The target is a Band 7 domain-containing protein.

Target sequence: MWIFTKYGFVSVVQHNSIDGYFQVKSRVIGPLEILWPEHTVEVIDWADYRFRITLKKELVNSVLLKQIQGVQYTSFKDECRKDIDYHDELVKIWSIMHNYQMNMERKVA

Starting minibinder sequence: MKEFEKYSKEEQKAIKEAYELMKEYEKKNGGKIYTFEEFVNIVASEEYPNPYTTLEKLKKLLQ

Computed backbone of the complex, before any changes:
């Protein structure tokens, strides 16, 4: 699952060798350090995702539940506007998904 | 090794080459030298589990 939090992007997948664990990955270290500040981020320079944490599923679930419960903003991109670099990438993602909508509407037309 | 056996013979060759480069890179940089099994599991865990991409990254890092 790909999740865009206001602190950054995380990818959450089943750990491929440890039962009961997710592997949580990001393109930048920030969201991992903010969301799980008591855990060490593993940095792997040659991996596709350079930054990752192996976490018990309960700990991932509880933290992400708090993120969804904390949604009080009416515009996600506006909430992220102070992080200029992240906001600029979110605008590109919005454009990709808007084009996806347009493509699907053309197929119906 | 269960994950390694899932790759084609050509992919397995690329993984073995990438593994040797990973050891060279991490030794040079004082990083963690993963076991072969750990290395293969990392490659297999990627969104694009393509050993050729890992190999190219390691070649660039060692330039």
């Amino acid at each position: 699952m790909w999740i865009f939090t206001k602190y950054g992007f995380v990818s959450v997948v089943q750990h491929n060798s440890i039962d009961g664990y997710f592997q949580v990955k990001s393109r930048v270290i920030g969201p991992l350090e903010i969301l799980w500040p008591e855990h060490t981020v593993e940095v792997i320079d040659w991996a596709d995702y350079r930054f990752r944490i192996t976490l018990k599923k309960e700990l991932v679930n509880s933290v992400l539940l708090k993120q969804i419960q904390g949604v009080q903003y009416t515009s996600f991109k506006d909430e992220c506007r102070k992080d200029i670099d992240y906001h600029d990438e979110l605008v590109k993602i919005w454009s990709i998904m808007h084009n996806y909508q347009m493509n699907m509407e053309r197929k119906v037309a | 090794m269960k994950e390694f056996e899932k790759y084609s013979k050509e992919e397995q060759k690329a993984i073995k080459e990438a593994y040797e480069l990973m050891k060279e890179y991490e030794k040079k940089n004082g990083g963690k030298i993963y076991t072969f099994e750990e290395f293969v599991n990392i490659v297999a865990s990627e969104e694009y589990p393509n050993p050729y991409t890992t190999l190219e990254k390691l070649k660039k890092l060692l330039q």

All structures and effects described here come from a structure prediction model, and no binding was measured.

The first variant, E46→D/E47→D, shortens two neighboring acids in a binder loop and is computed to be favorable. Binder D46 keeps the glutamate's salt bridge to target R52 and its hydrogen bond to the backbone of target D48, still close to that residue's like charge. Binder D47 gives up contacts with target W2 and S11 but now hydrogen-bonds to target Y49 as well as lying against it. Shorter acids may fit this surface better, though neither swap can be credited alone. The pair becomes part of the working design.

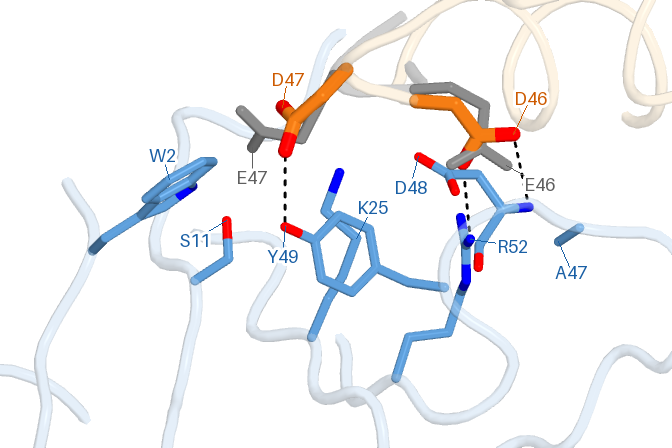
E46→D/E47→D beside target W2, D48, Y49 and R52, with old side chains in gray, new ones in orange and target residues in blue. In every panel, a dashed line is a polar contact in that particular model; a bond that most other predictions lack is treated as absent in the text.

With Y25→V, in the binder's second helix, predicted affinity falls. The tyrosine rests against target D45 and hydrogen-bonds to it, whereas valine makes no lasting contact. A new backbone hydrogen bond from binder D47 to target D48 apparently does not compensate, and the tyrosine stays.

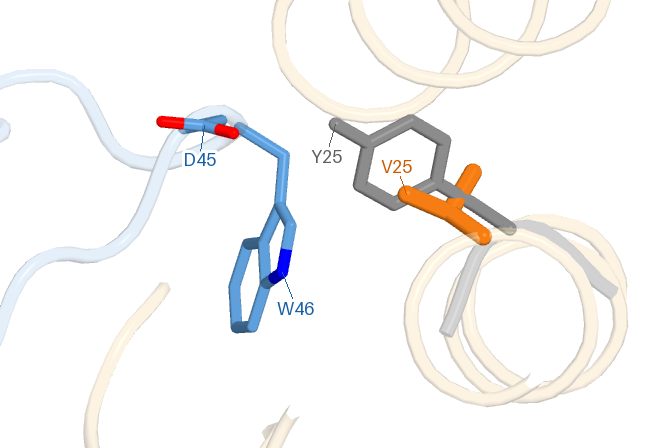
Y25→V with target D45 and W46.

I42→Y, in the third helix, is computed to be unfavorable. The isoleucine sits against target I44 and W46. Tyrosine preserves those contacts, reaches target R52 and hydrogen-bonds to target E42, while binder N41 settles against target N16. The added contacts do not explain the loss, although the ring may be an awkward fit here.

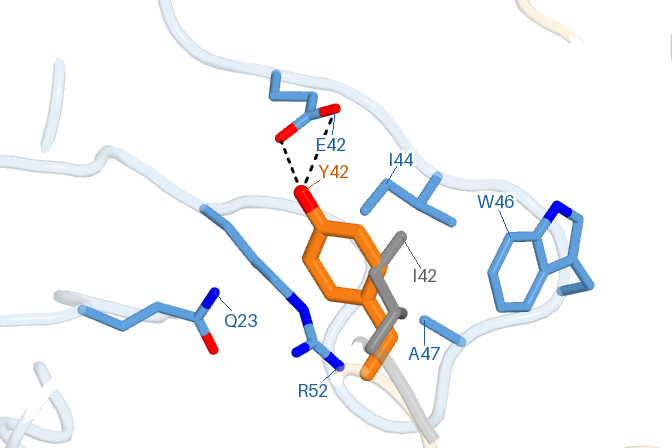
I42→Y among target E42, I44, W46 and R52.

Predicted affinity falls when the fourth helix carries L61→Q. Leucine lies against target D45 and W46, and glutamine trades that packing for a hydrogen bond to the backbone of D45. Nonpolar cover for the tryptophan seems to be worth more than the polar bond.

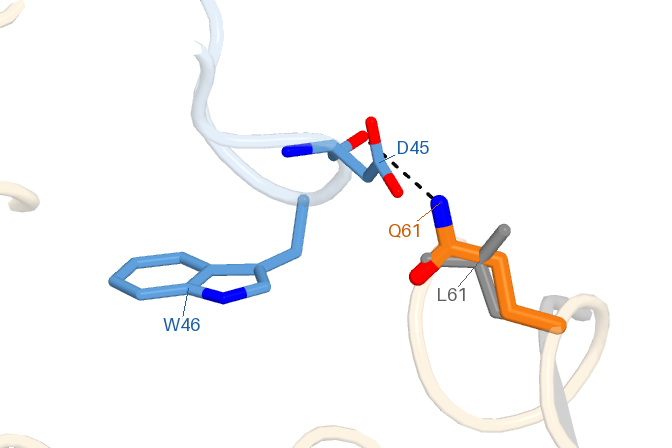
L61→Q next to target D45 and W46.

T54→V, in the same helix, raises predicted affinity. Threonine only grazes target W46, while valine, similar in shape but with a methyl in place of the hydroxyl, packs against it. Elsewhere, binder D46 gains a salt bridge to target K25, and binder S45 loses its hydrogen bond to target R52. A more hydrophobic neighbor for the indole ring plausibly contributes to the gain, and V54 joins the working design.

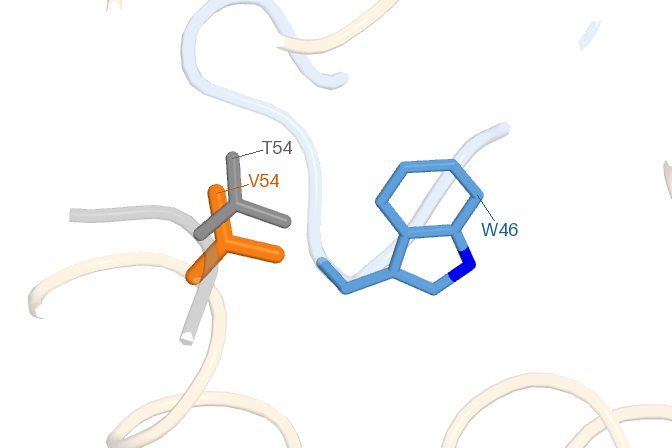
T54→V beside target W46.

The variant M22→L/V54→W is computed to be unfavorable. Leucine in the second helix touches target W46 as methionine does, but the tryptophan at binder position 54 finds no stable contact. Binder L58 loses target W46, binder L61 loses target D45, and binder Y34 no longer hydrogen-bonds to target E42. Like charges also approach, with binder E26 near target D45 and binder K57 near target R50. The bulky ring may disturb the surrounding packing, but the leucine's share is unknown.

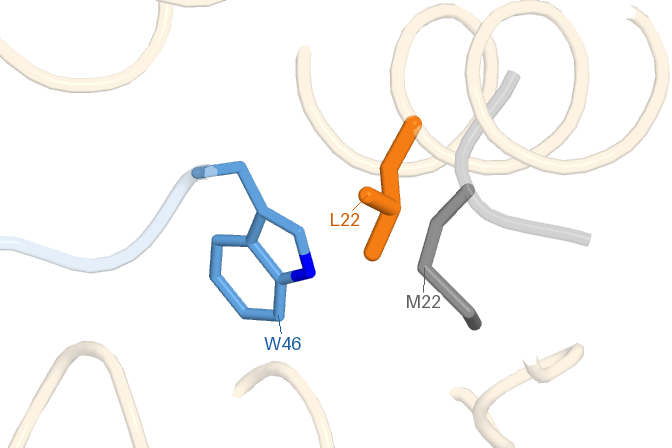
The M22→L swap beside target W46.

I42→W/D46→M brings a large fall in predicted affinity. The tryptophan spreads across target E42, I44, W46 and R52. The methionine touches target W46, A47 and D48 but cannot replace the aspartate's salt bridges to target K25 and R52. Binder D47 pairs with K25 instead and loses its hold on target W2 and Y49. Removing an acid from between basic residues is a likely cost, though crowding at binder position 42 could also matter.

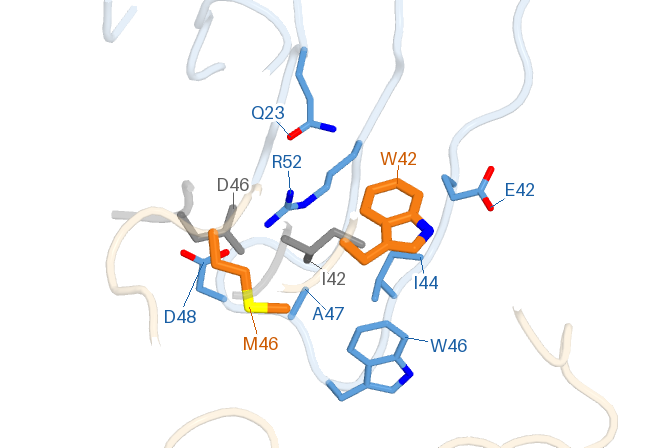
I42→W/D46→M with target E42, I44, W46, A47, D48 and R52.

For E3→N/Y48→G, predicted affinity rises. Binder position 3, in the first helix, has no persistent target contact with either residue, and the loop glycine keeps the tyrosine's backbone hydrogen bond to target D48. These contacts leave the gain unexplained. Glycine might let the loop settle more easily, but its effect cannot be separated from that of the asparagine. Both swaps are carried forward.

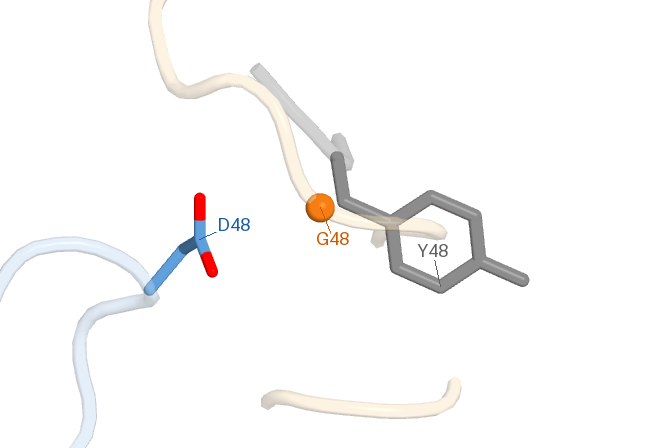
The Y48→G swap at target D48.

I42→A is computed to be strongly unfavorable. Alanine still touches target W46 and adds a backbone hydrogen bond to target R52. However, binder D46 loses its salt bridge to target K25 and its contacts with target Y49, and new bonds from binder N41 to target N16 and binder D47 to target S11 do not make up for the swap. Isoleucine may supply just the bulk needed to seat the helix and the loop that follows.

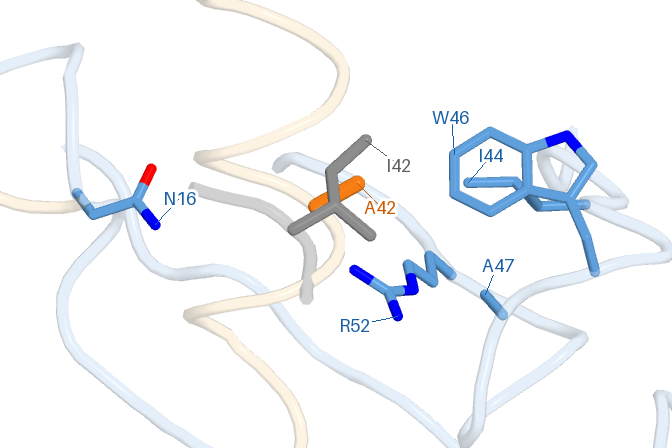
I42→A among target N16, I44, W46 and R52.

Predicted affinity falls sharply with M22→R. Arginine packs against target W46 just as methionine does, so the contacts offer no explanation. One possibility is that a charged group is costly to bury among the hydrophobic side chains around that ring.

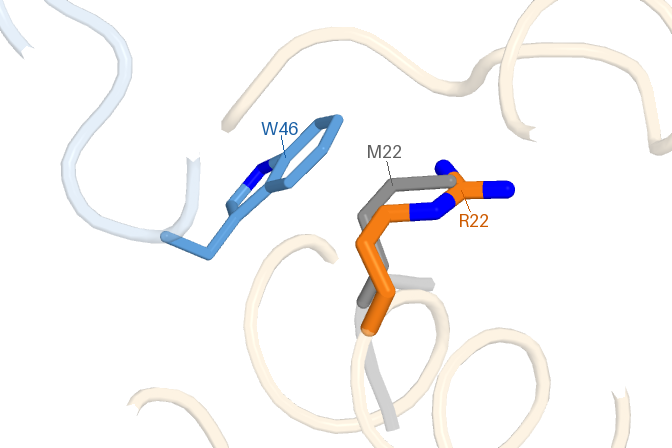
M22→R against target W46.

N41→D, in the third helix, is computed to be favorable. Both residues lie against target N16, but with aspartate present, binder S45 also hydrogen-bonds to N16. The swap changes charge with little change in shape, and its benefit may come indirectly through the serine. The working design takes on D41.

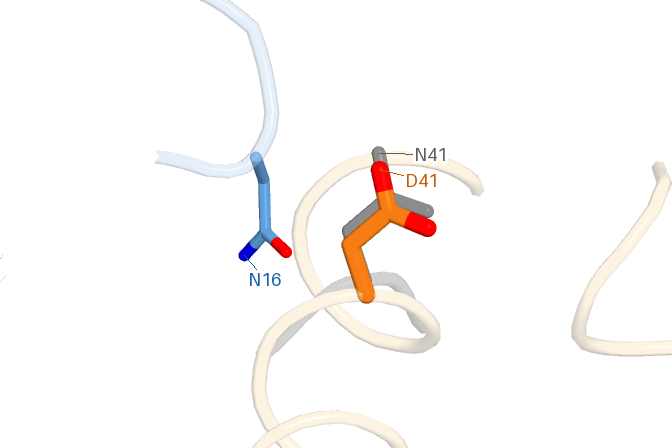
N41→D beside target N16.

The charge reversal K57→E, in the fourth helix, leaves predicted affinity about the same. Lysine hydrogen-bonds to the backbone of target A47, whereas glutamate forms a salt bridge with target R50, and both lie against target W46. One polar interaction appears to stand in for the other. The working design keeps its lysine.

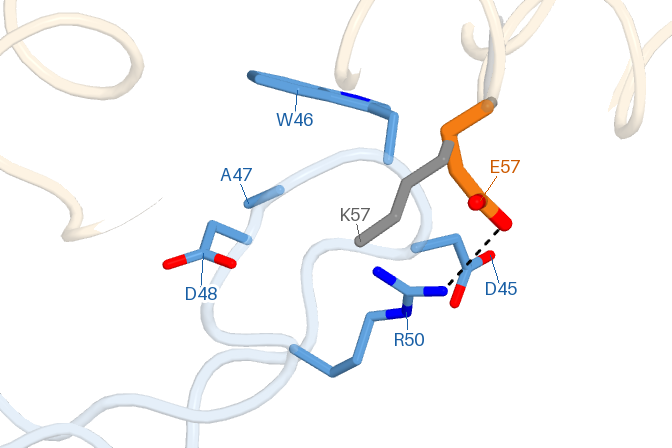
K57→E with target W46, A47 and R50.

E26→I, in the second helix, is computed to be roughly neutral. The glutamate's hydrogen bond to target W46 disappears with no contact to replace it, and binder D46 loses its bond to the backbone of target D48. These bonds may add little net stability, perhaps because water can satisfy the same groups. The swap is not adopted.

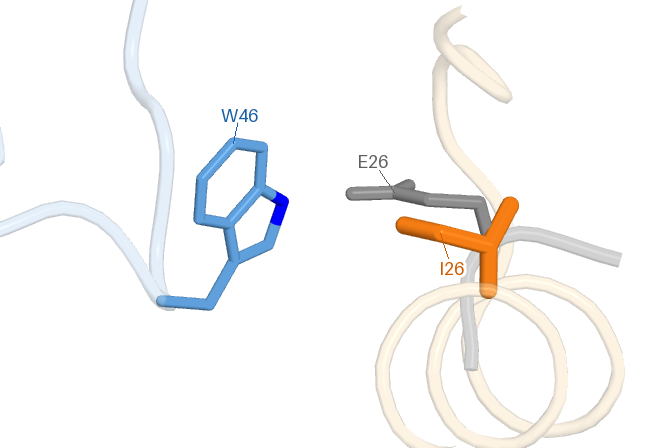
E26→I near target W46.

Y34→V/I42→M lowers predicted affinity. The binder's loop tyrosine hydrogen-bonds to target E42 and covers target I44 and W46, and valine does none of this. Methionine touches both I44 and W46, but binder D46 loses its bonds to the backbone of target D48 and Y49. The missing tyrosine is a plausible cause, although the methionine may share responsibility.

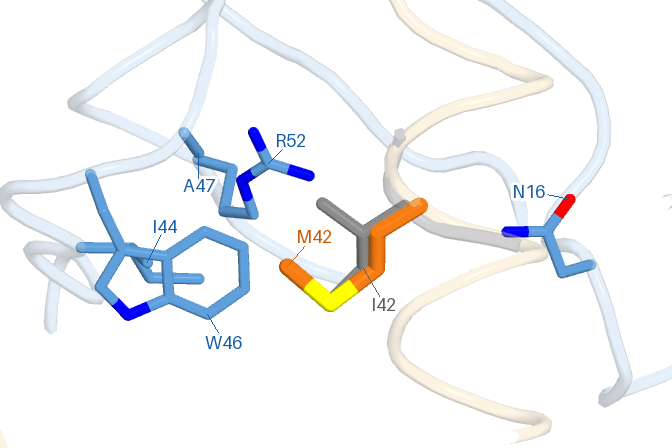
The I42→M swap with target I44, W46 and R52.

The variant D41→Q/D46→W is computed to be highly unfavorable. Glutamine makes a backbone hydrogen bond to target N16, while binder S45 loses its bond to that residue. Tryptophan rests on target A47 and D48, without the aspartate's salt bridges to target K25 and R52 or its backbone partners, and binder D47 no longer packs against target W2. As with D46→M, a large loss accompanies removal of this acid, which suggests that it matters, though neither variant isolates it.

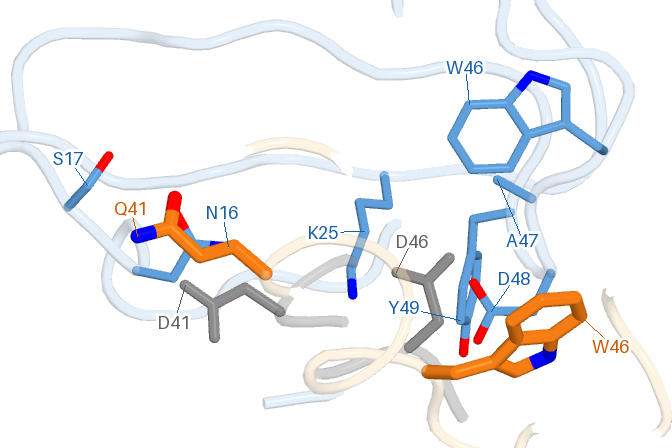
D41→Q/D46→W with target N16, K25, A47, D48 and Y49.

With Y25→A, predicted affinity falls. Alanine, like valine, gives up both the packing and the hydrogen bond with target D45, and renewed contact between binder V54 and target W46 does not offset the loss. Both results suggest that this position needs the tyrosine's reach, its hydroxyl, or both.

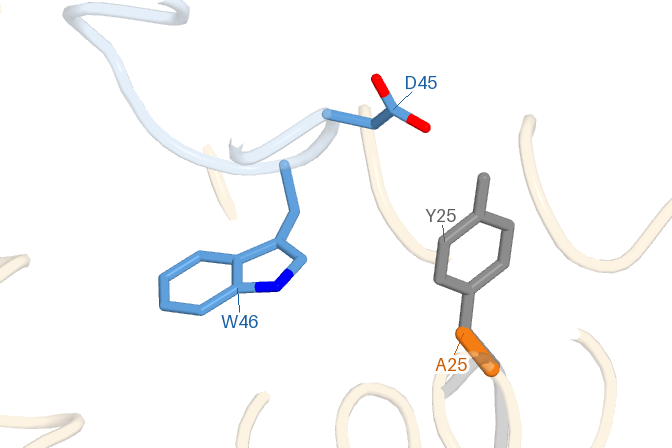
Y25→A with target D45 and W46.

The best design overall carries E3→N/N41→D/E46→D/E47→D/Y48→G/T54→V. Its predicted affinity is far higher than that of the starting design, and its interface is modelled with confidence.

Final sequence: MKNFEKYSKEEQKAIKEAYELMKEYEKKNGGKIYTFEEFVDIVASDDGPNPYTVLEKLKKLLQ

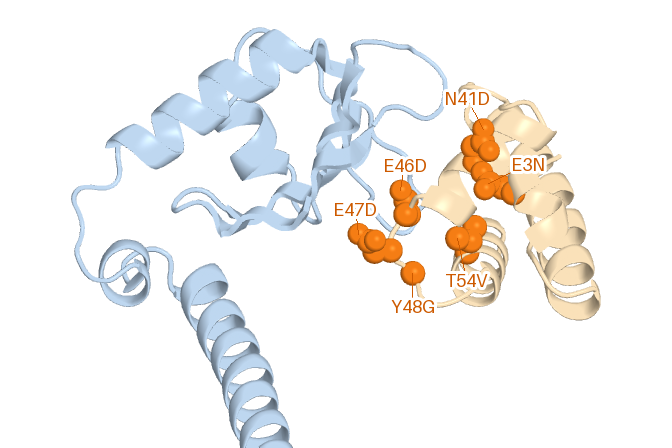
The final complex, with the target in pale blue, the binder in pale orange and side chains that differ from the start as orange spheres.

Against this target, the predictions favor a largely hydrophobic enclosure for target W46, formed by binder M22, Y34, F39, I42, L58 and L61. Isoleucine is preferred at binder position 42 over both smaller and larger residues. Valine is preferred to threonine at position 54, although its contact with the ring comes and goes. At the edge of this patch, binder Y25 and Y34 combine packing with hydrogen bonds to target D45 and E42, respectively.

The predictions also favor short acids in the binder loop, with D46 bridging target K25 and R52 and D47 meeting target W2 and Y49, followed by a residue at position 48 that bonds through its backbone and can be glycine. Binder D41 and S45 suit target N16, while positions 26 and 57 tolerate the swaps tried. The changes to avoid are arginine at binder position 22, glutamine at 61 and small side chains at 25 or 42. On the less direct evidence of paired swaps, the same holds for tryptophan at 54, loss of the tyrosine at 34 and a hydrophobic replacement for the acid at 46.